Designing a minibinder for a Bacillaceae N-acetyltransferase

The target is an N-acetyltransferase from Bacillaceae, or possibly one domain of it, and the binder has 93 residues.

Target sequence: MAEIIHGQNKFYVRDTENSPKAEITYKKDSEGNLIVDHTFVSDELRGQGIAGQLVEKVVGYAKQEGVKLTPECSYAKKYIEKNNLL

Starting binder: GRRMNLREMLEEVAERYGEDAREAAEELLERVVSDDADVYFHDADNEFEIEDDDDTYYLFAEPYRRDGNPYYQFFLMDDNGNDLGASPARAPQ

A model of the two together, with the target as the first chain:
Amino acid sequence: MAEIIHGQNKFYVRDTENSPKAEITYKKDSEGNLIVDHTFVSDELRGQGIAGQLVEKVVGYAKQEGVKLTPECSYAKKYIEKNNLL
Amino acid sequence: GRRMNLREMLEEVAERYGEDAREAAEELLERVVSDDADVYFHDADNEFEIEDDDDTYYLFAEPYRRDGNPYYQFFLMDDNGNDLGASPARAPQ
């Protein structure tokens, strides 16, 4: 089971934040709301549901912080909708 | 959305994102979707909706940048929201 780490405006999977095996990134607006802009999963982690897990992490963080989340990434948008995450 | 078959969808992927991207998308789909599937392309969402008998899948082309270089990676999801995997990331060419 891959360990997901909260980095600077991202959640990622090892080994380093600058060259992760998988990540979901976001931007913050002036009110602290999150805008999810991209998702990446390396070949090493394919087939393990990592992209969905990353979406779940960023959604959970937005809820914990009490801020809005806007998915500009179409995958994240559909995943949130189909899994009723917001 | 424009209706097409799976072969036509893969040709569209090649035209939009390059042959390496087409091969990556094909690899992702070949174990899940039959050759007889109907495809609907939703341009506004960069989404291929794939209907294979009673099953529906969604294939997304997601842009990704690494060191200033553009790449595309495909993600596959079923109609229940299950993440079915991602393709390798490929440069457009």

The target's site includes a strand from H38 to V41, a loop carrying D43, R46 and G49, a helix start at A51 and G52, and a helix presenting S74, Y75, K78, Y79 and K82. No experiment stands behind these structures or outcomes; all are computed. Each design edits the incumbent, the best binder so far, and is compared with it.

1. Is Q73E/D83Y a tighter or a looser binder than the incumbent? Far looser, by prediction. Q73, on binder strand 5, hydrogen-bonds to the backbone of target V41, while the binder's loop residue D83 bonds to target Y75 and the backbone of A51 and G52. The variant has no reliable placement. Glutamate lacks glutamine's hydrogen-bond donor, and tyrosine may be too bulky at the helix start; either could be responsible.

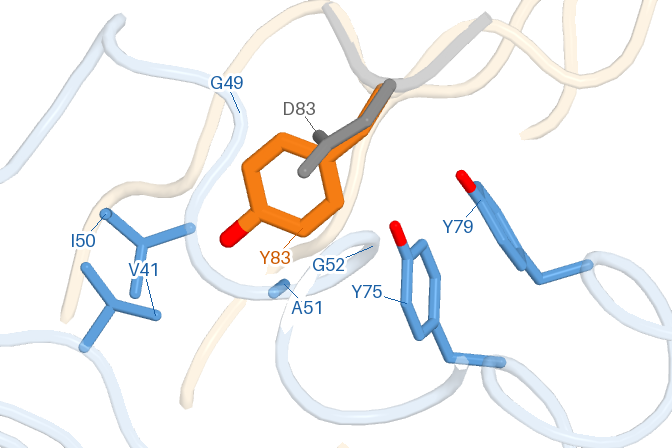
D83Y overlaid on the earlier pose near target G49, A51, G52 and Y75, with the old side chain gray, the new one orange and target residues blue. Only one of the repeated predictions is pictured each time, with dashes for its possible hydrogen bonds; a bond that most other predictions lack is treated as absent in the text.

2. Could Y64K/F75W weaken the interaction? Yes, it likely does. On binder strand 4, Y64 bonds to target E23 and rests against H38 and F40; lysine trades these contacts for hydrogen bonds to H38 and the T39 backbone. On strand 5, F75 nestles among target T39, V41, A51 and Y75, and tryptophan loses V41. Reduced nonpolar contact may be the cost.

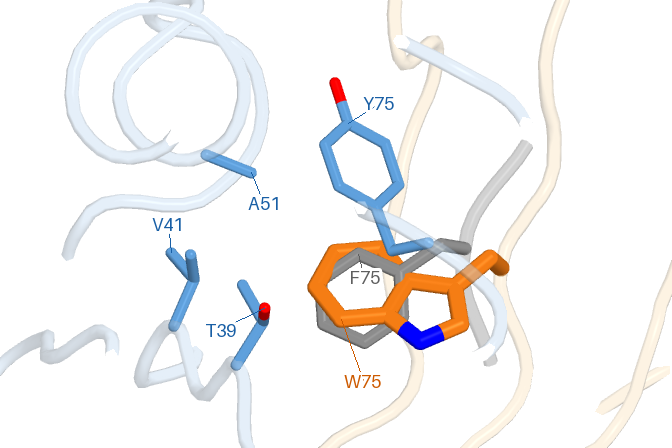
F75W among target T39, V41, A51 and Y75.

3. How does F60D/E62A compare with the incumbent? It probably underperforms. Both positions lie on strand 4. F60 covers target S74, Y75 and K78, whereas aspartate bonds to S74 but leaves K78. Alanine gives up E62's hydrogen bonds to the backbone of target S74 and Y75, where a carboxylate plausibly suits the exposed amides of a helix's first turn.

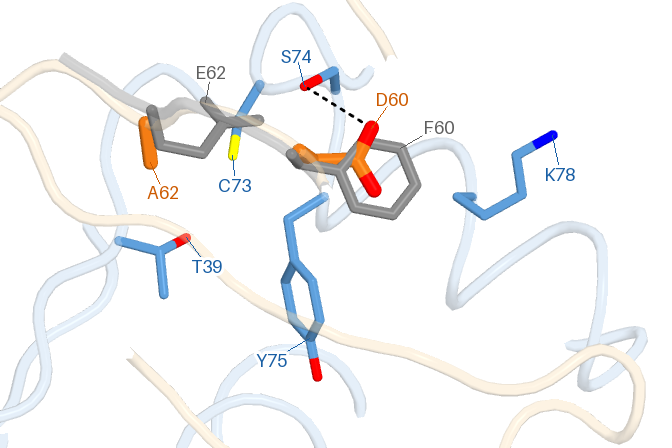
F60D/E62A beside target T39, S74, Y75 and K78.

4. Does F75A/D79K/P88S bind more tightly or more loosely? More loosely, in the prediction. Alanine retains only target Y75 from F75's nonpolar nest. Lysine replaces the binder loop's salt bridge to target K82 with a like charge, and serine on strand 6 drops P88's contacts with target D43 and R46. Any of these losses could matter.

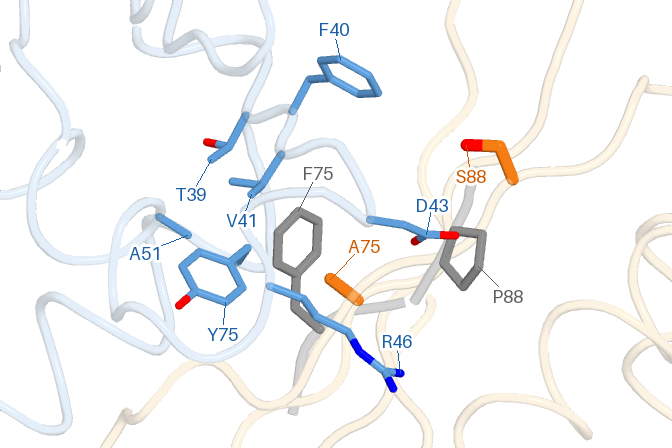
F75A and P88S with target T39, V41, D43, R46, A51 and Y75.

5. Might E62R/Y64Q weaken binding? Yes, that is the expectation. Arginine bonds to the backbone of target D37 instead of S74 and Y75. Glutamine bonds to target H38 and the T39 backbone but leaves E23 and F40. The new hydrogen bonds apparently cannot replace an acid at the helix start and a ring against F40.

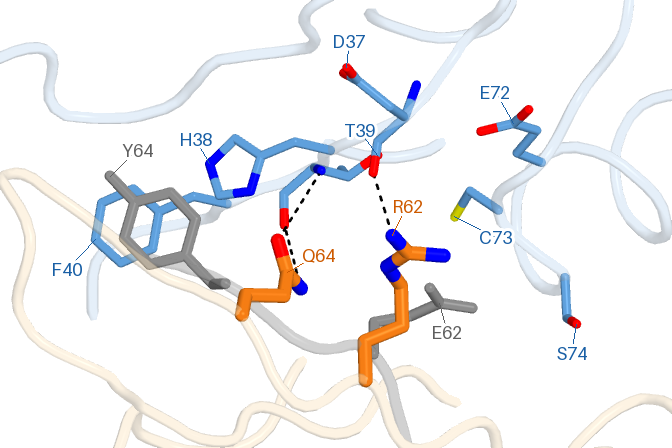
E62R/Y64Q near target D37, H38, T39, F40 and C73.

6. How does R66L/D83M fare? It probably underperforms by a wide margin. R66, on strand 4, lies against target F40, but the variant finds no dependable pose, so its contacts are unknown. Methionine cannot reproduce D83's hydrogen bonding, which makes it a suspect, though R66L may contribute.

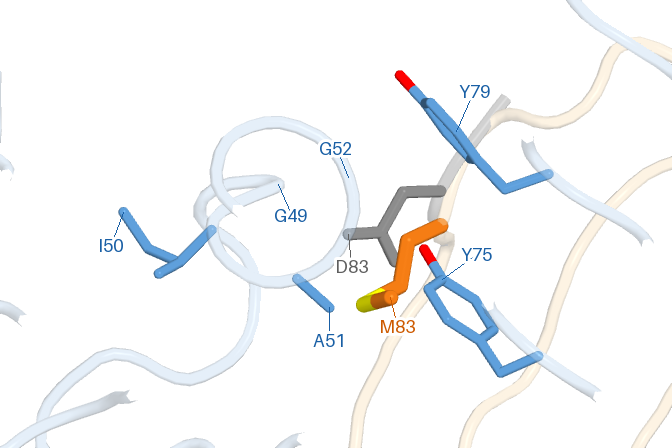
D83M overlaid on the earlier pose near target G49, A51, G52 and Y75.

7. Is D79A/D83A tighter or looser? It is predicted to be looser. A79 forfeits the salt bridge to target K82. A83 touches target Y75 but forms none of the aspartate's hydrogen bonds. Even without added bulk, removing these loop acids appears costly, although their separate shares are unknown.

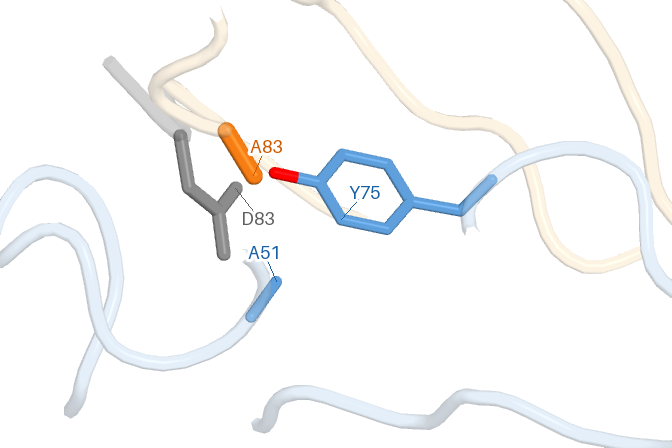
D83A near target A51 and Y75, with the old binder overlaid on the new pose.

8. Could D45S/F60L/E62Q loosen the complex? Yes, it likely does. The binder's loop position 45 loses its backbone hydrogen bond to target S74. Leucine still reaches target S74 and K78 but misses Y75. Glutamine turns from the S74 and Y75 backbone to that of target T39, suggesting that glutamate's charge matters as well as its shape.

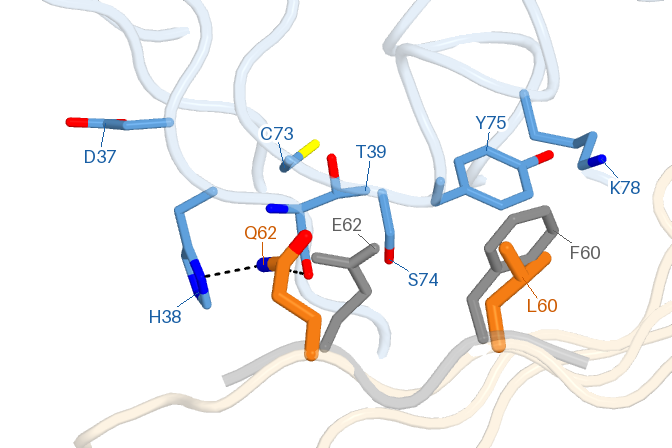
E62Q and F60L beside target T39, C73, S74, Y75 and K78.

9. How does Y40E/R65K measure up? It probably outperforms the incumbent, and both edits carry forward. Binder positions 40 and 65, on strands 2 and 4, make no steady contact with the target before or after. The contacts do not explain the gain.

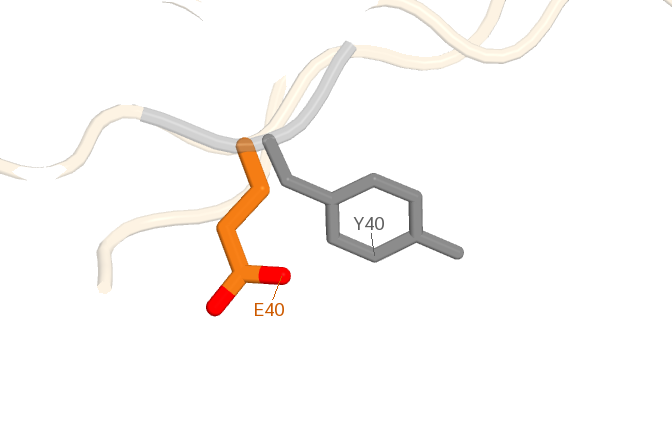
Y40E, with no target residue close enough to be drawn.

10. Is M9L/A24T/A86D a tighter or a looser binder? Looser, as modelled. The first two edits sit in binder helices without steady target contact. On strand 6, A86 makes a backbone hydrogen bond to target R46. Aspartate touches V41 and R46 but loses that bond, and binder P88 leaves R46. A charge beside nonpolar V41 may be unwelcome.

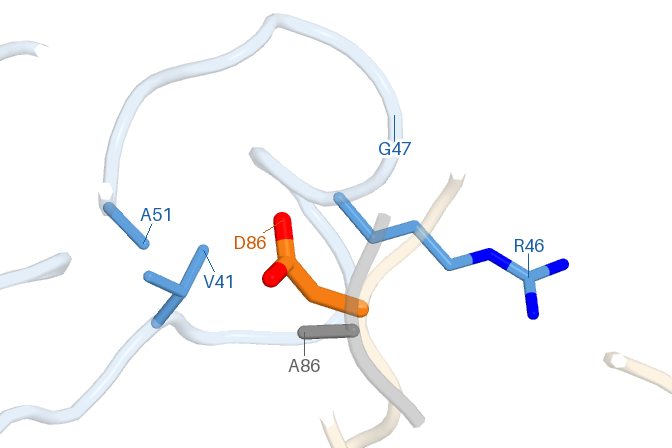
A86D near target V41, R46, G47 and A51.

11. Would Y64L/D83S weaken the interaction? Yes, it is expected to. Leucine keeps nonpolar contact with target F40 and reaches H38, while losing the bond to E23. Serine only grazes target G49 and Y75, without D83's bonds to G52 and Y75. A short hydroxyl seems a poor substitute for the carboxylate, though the leucine may share the blame.

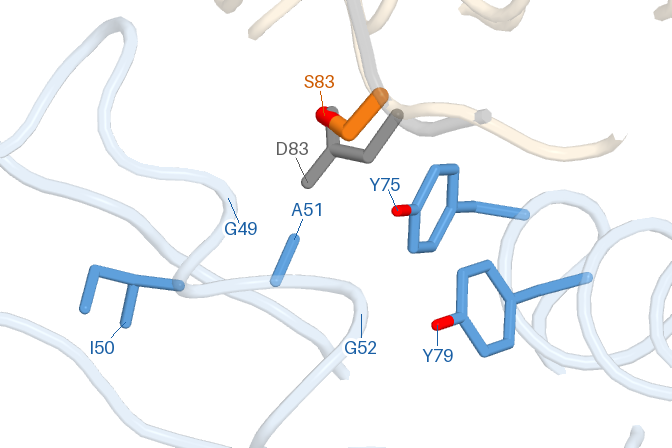
D83S near target G49, A51, G52 and Y75.

12. Where does F60R/Q73F/F75N stand against the incumbent? Probably far below it. The variant cannot be placed with confidence. Polar side chains replace the two rings that flank target Y75, and phenylalanine removes the amide that can bond to the backbone of target V41. Together these plausibly dismantle the centre of the interface.

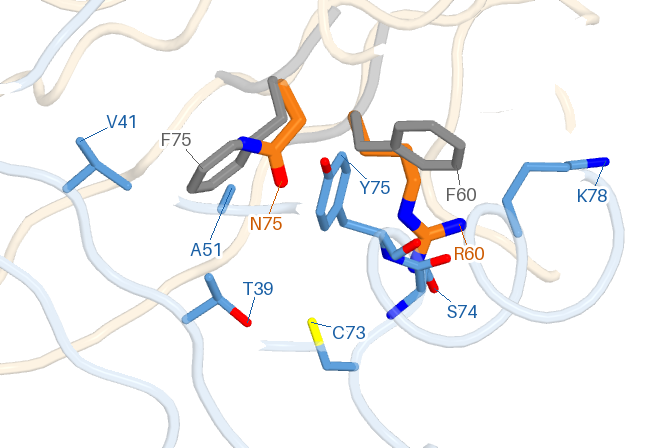
F75N and F60R overlaid on the earlier pose near target V41, A51, S74, Y75 and K78.

13. Does Q73I/D83W/S87Y bind more tightly or more loosely? Far more loosely, by prediction. The pose shifts, and tryptophan spreads across target T39, F40, V41, A51 and Y75 instead of bonding to G52. Isoleucine loses Q73's bond to target V41, and tyrosine on strand 6 finds no steady partner. The large ring's new contacts may come at the expense of the overall fit.

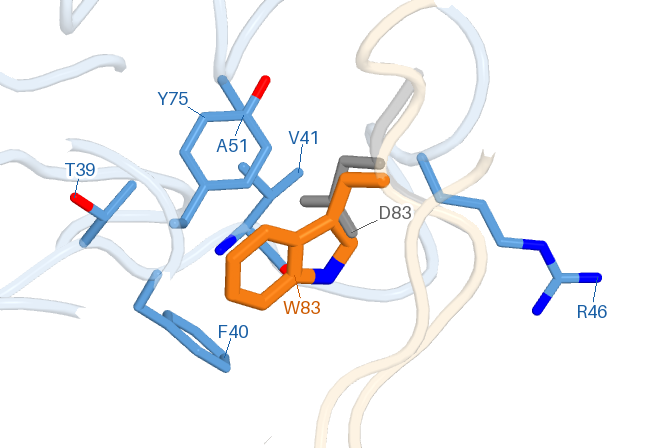
D83W among target T39, F40, V41, A51 and Y75, with the old binder overlaid on the new pose.

14. Could Y64F/S87A weaken binding? Unlikely; it should strengthen it greatly, and this design becomes the incumbent. Phenylalanine gives up the hydroxyl's bond to target E23 but lies against both H38 and F40. Alanine, like the serine before it, only brushes the target. Binder Q73 gains contact with target F40, and A86 with V41. A wholly nonpolar ring may seat better here, though neither edit is tested alone.

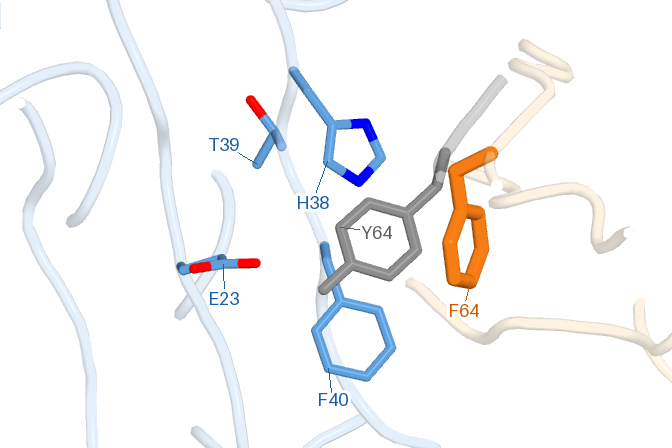
Y64F with target E23, H38, T39 and F40.

15. How does A86D/A87S compare? It probably underperforms badly. The restored serine hydrogen-bonds to target D43, but aspartate again loses the backbone bond to target R46 while sitting against V41. Binder P88 also leaves target D43. The echo of design 10 points toward A86D as the likelier cause.

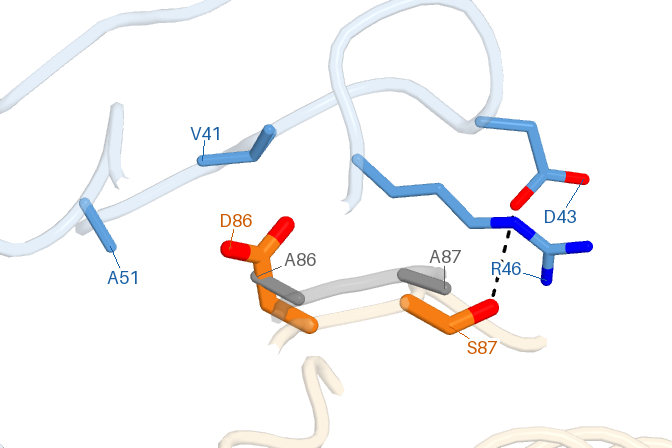
A86D/A87S near target V41, D43, R46 and A51.

16. Is A24T/A87S/R90K tighter or looser? Tighter, in the prediction, so these edits carry forward. Serine bonds to target D43, which alanine only skims, and this time A86 stays. Binder positions 24, on helix 2, and 90, on strand 6, have no steady target contact either way. The new bond may help, but its share is not isolated. A gain with serine restored also hints that Y64F drives design 14.

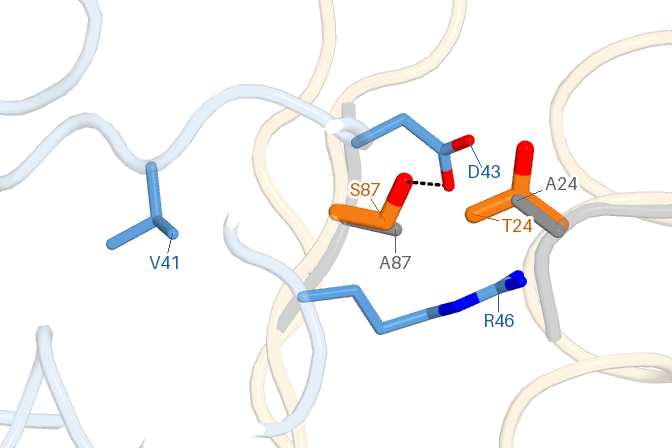
A87S and A24T, shown with target V41, D43 and R46.

17. Might Q73N/G81Y weaken the interaction? Yes, and likely by a great deal. The shorter asparagine bonds to the backbone of target T39 and abandons F40 and V41. In the binder loop, tyrosine lies along target K78, Y79 and K82, but glycine's backbone bond to N83 is gone. Binder E27 loses its salt bridge to target R46, and binder Y58 leaves K78 and K82, suggesting a wider disturbance.

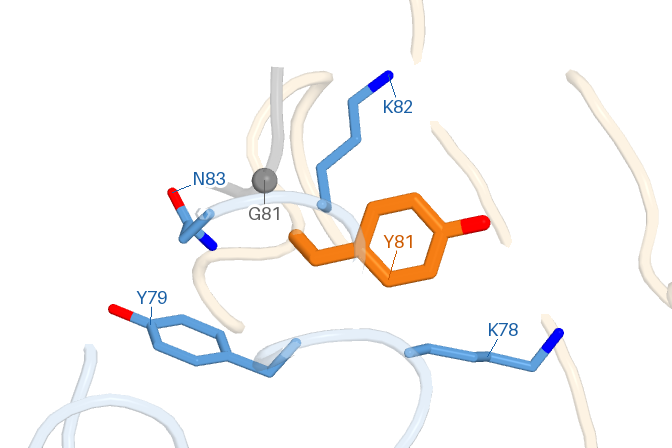
G81Y beside target K78, Y79, K82 and N83.

The best overall is design 16, which differs from the start by A24T/Y40E/Y64F/R65K/R90K. It is predicted to bind far better than the start, with a confidently modelled interface.

Final binder: GRRMNLREMLEEVAERYGEDARETAEELLERVVSDDADVEFHDADNEFEIEDDDDTYYLFAEPFKRDGNPYYQFFLMDDNGNDLGASPAKAPQ

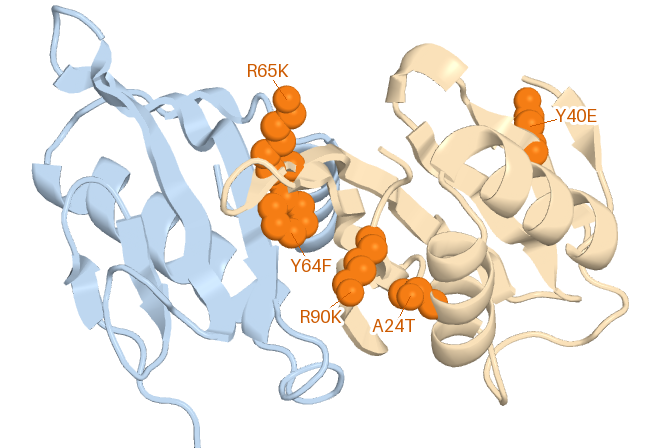
The final complex, with the target pale blue, the binder pale orange and side chains that differ from the start as orange spheres.

What does this target want? Since every design changes several positions, the preferences are inferences. The predictions favor phenylalanine at binder positions 60, 64 and 75: the first against target S74, Y75 and K78, the second against H38 and F40, and the third among T39, A51 and Y75. They favor binder acids E62 and D83 at the target's two helix starts, and Q73 reaching the backbone of target V41. Around this core, the best design keeps salt bridges from binder E27, E47, R66 and D79 to target R46, K78, E23 and K82, respectively. Binder A86, S87 and P88 follow the target's stretch from F40 to R46, with serine bonding to D43.

The predictions argue against replacing binder D83, especially with anything bulky, and against removing the acid at 62, changing Q73, putting aspartate at 86, or trading the three rings for small or polar side chains. An added hydrogen bond or a larger ring is no assurance of a better predicted binder when established contacts are lost with it.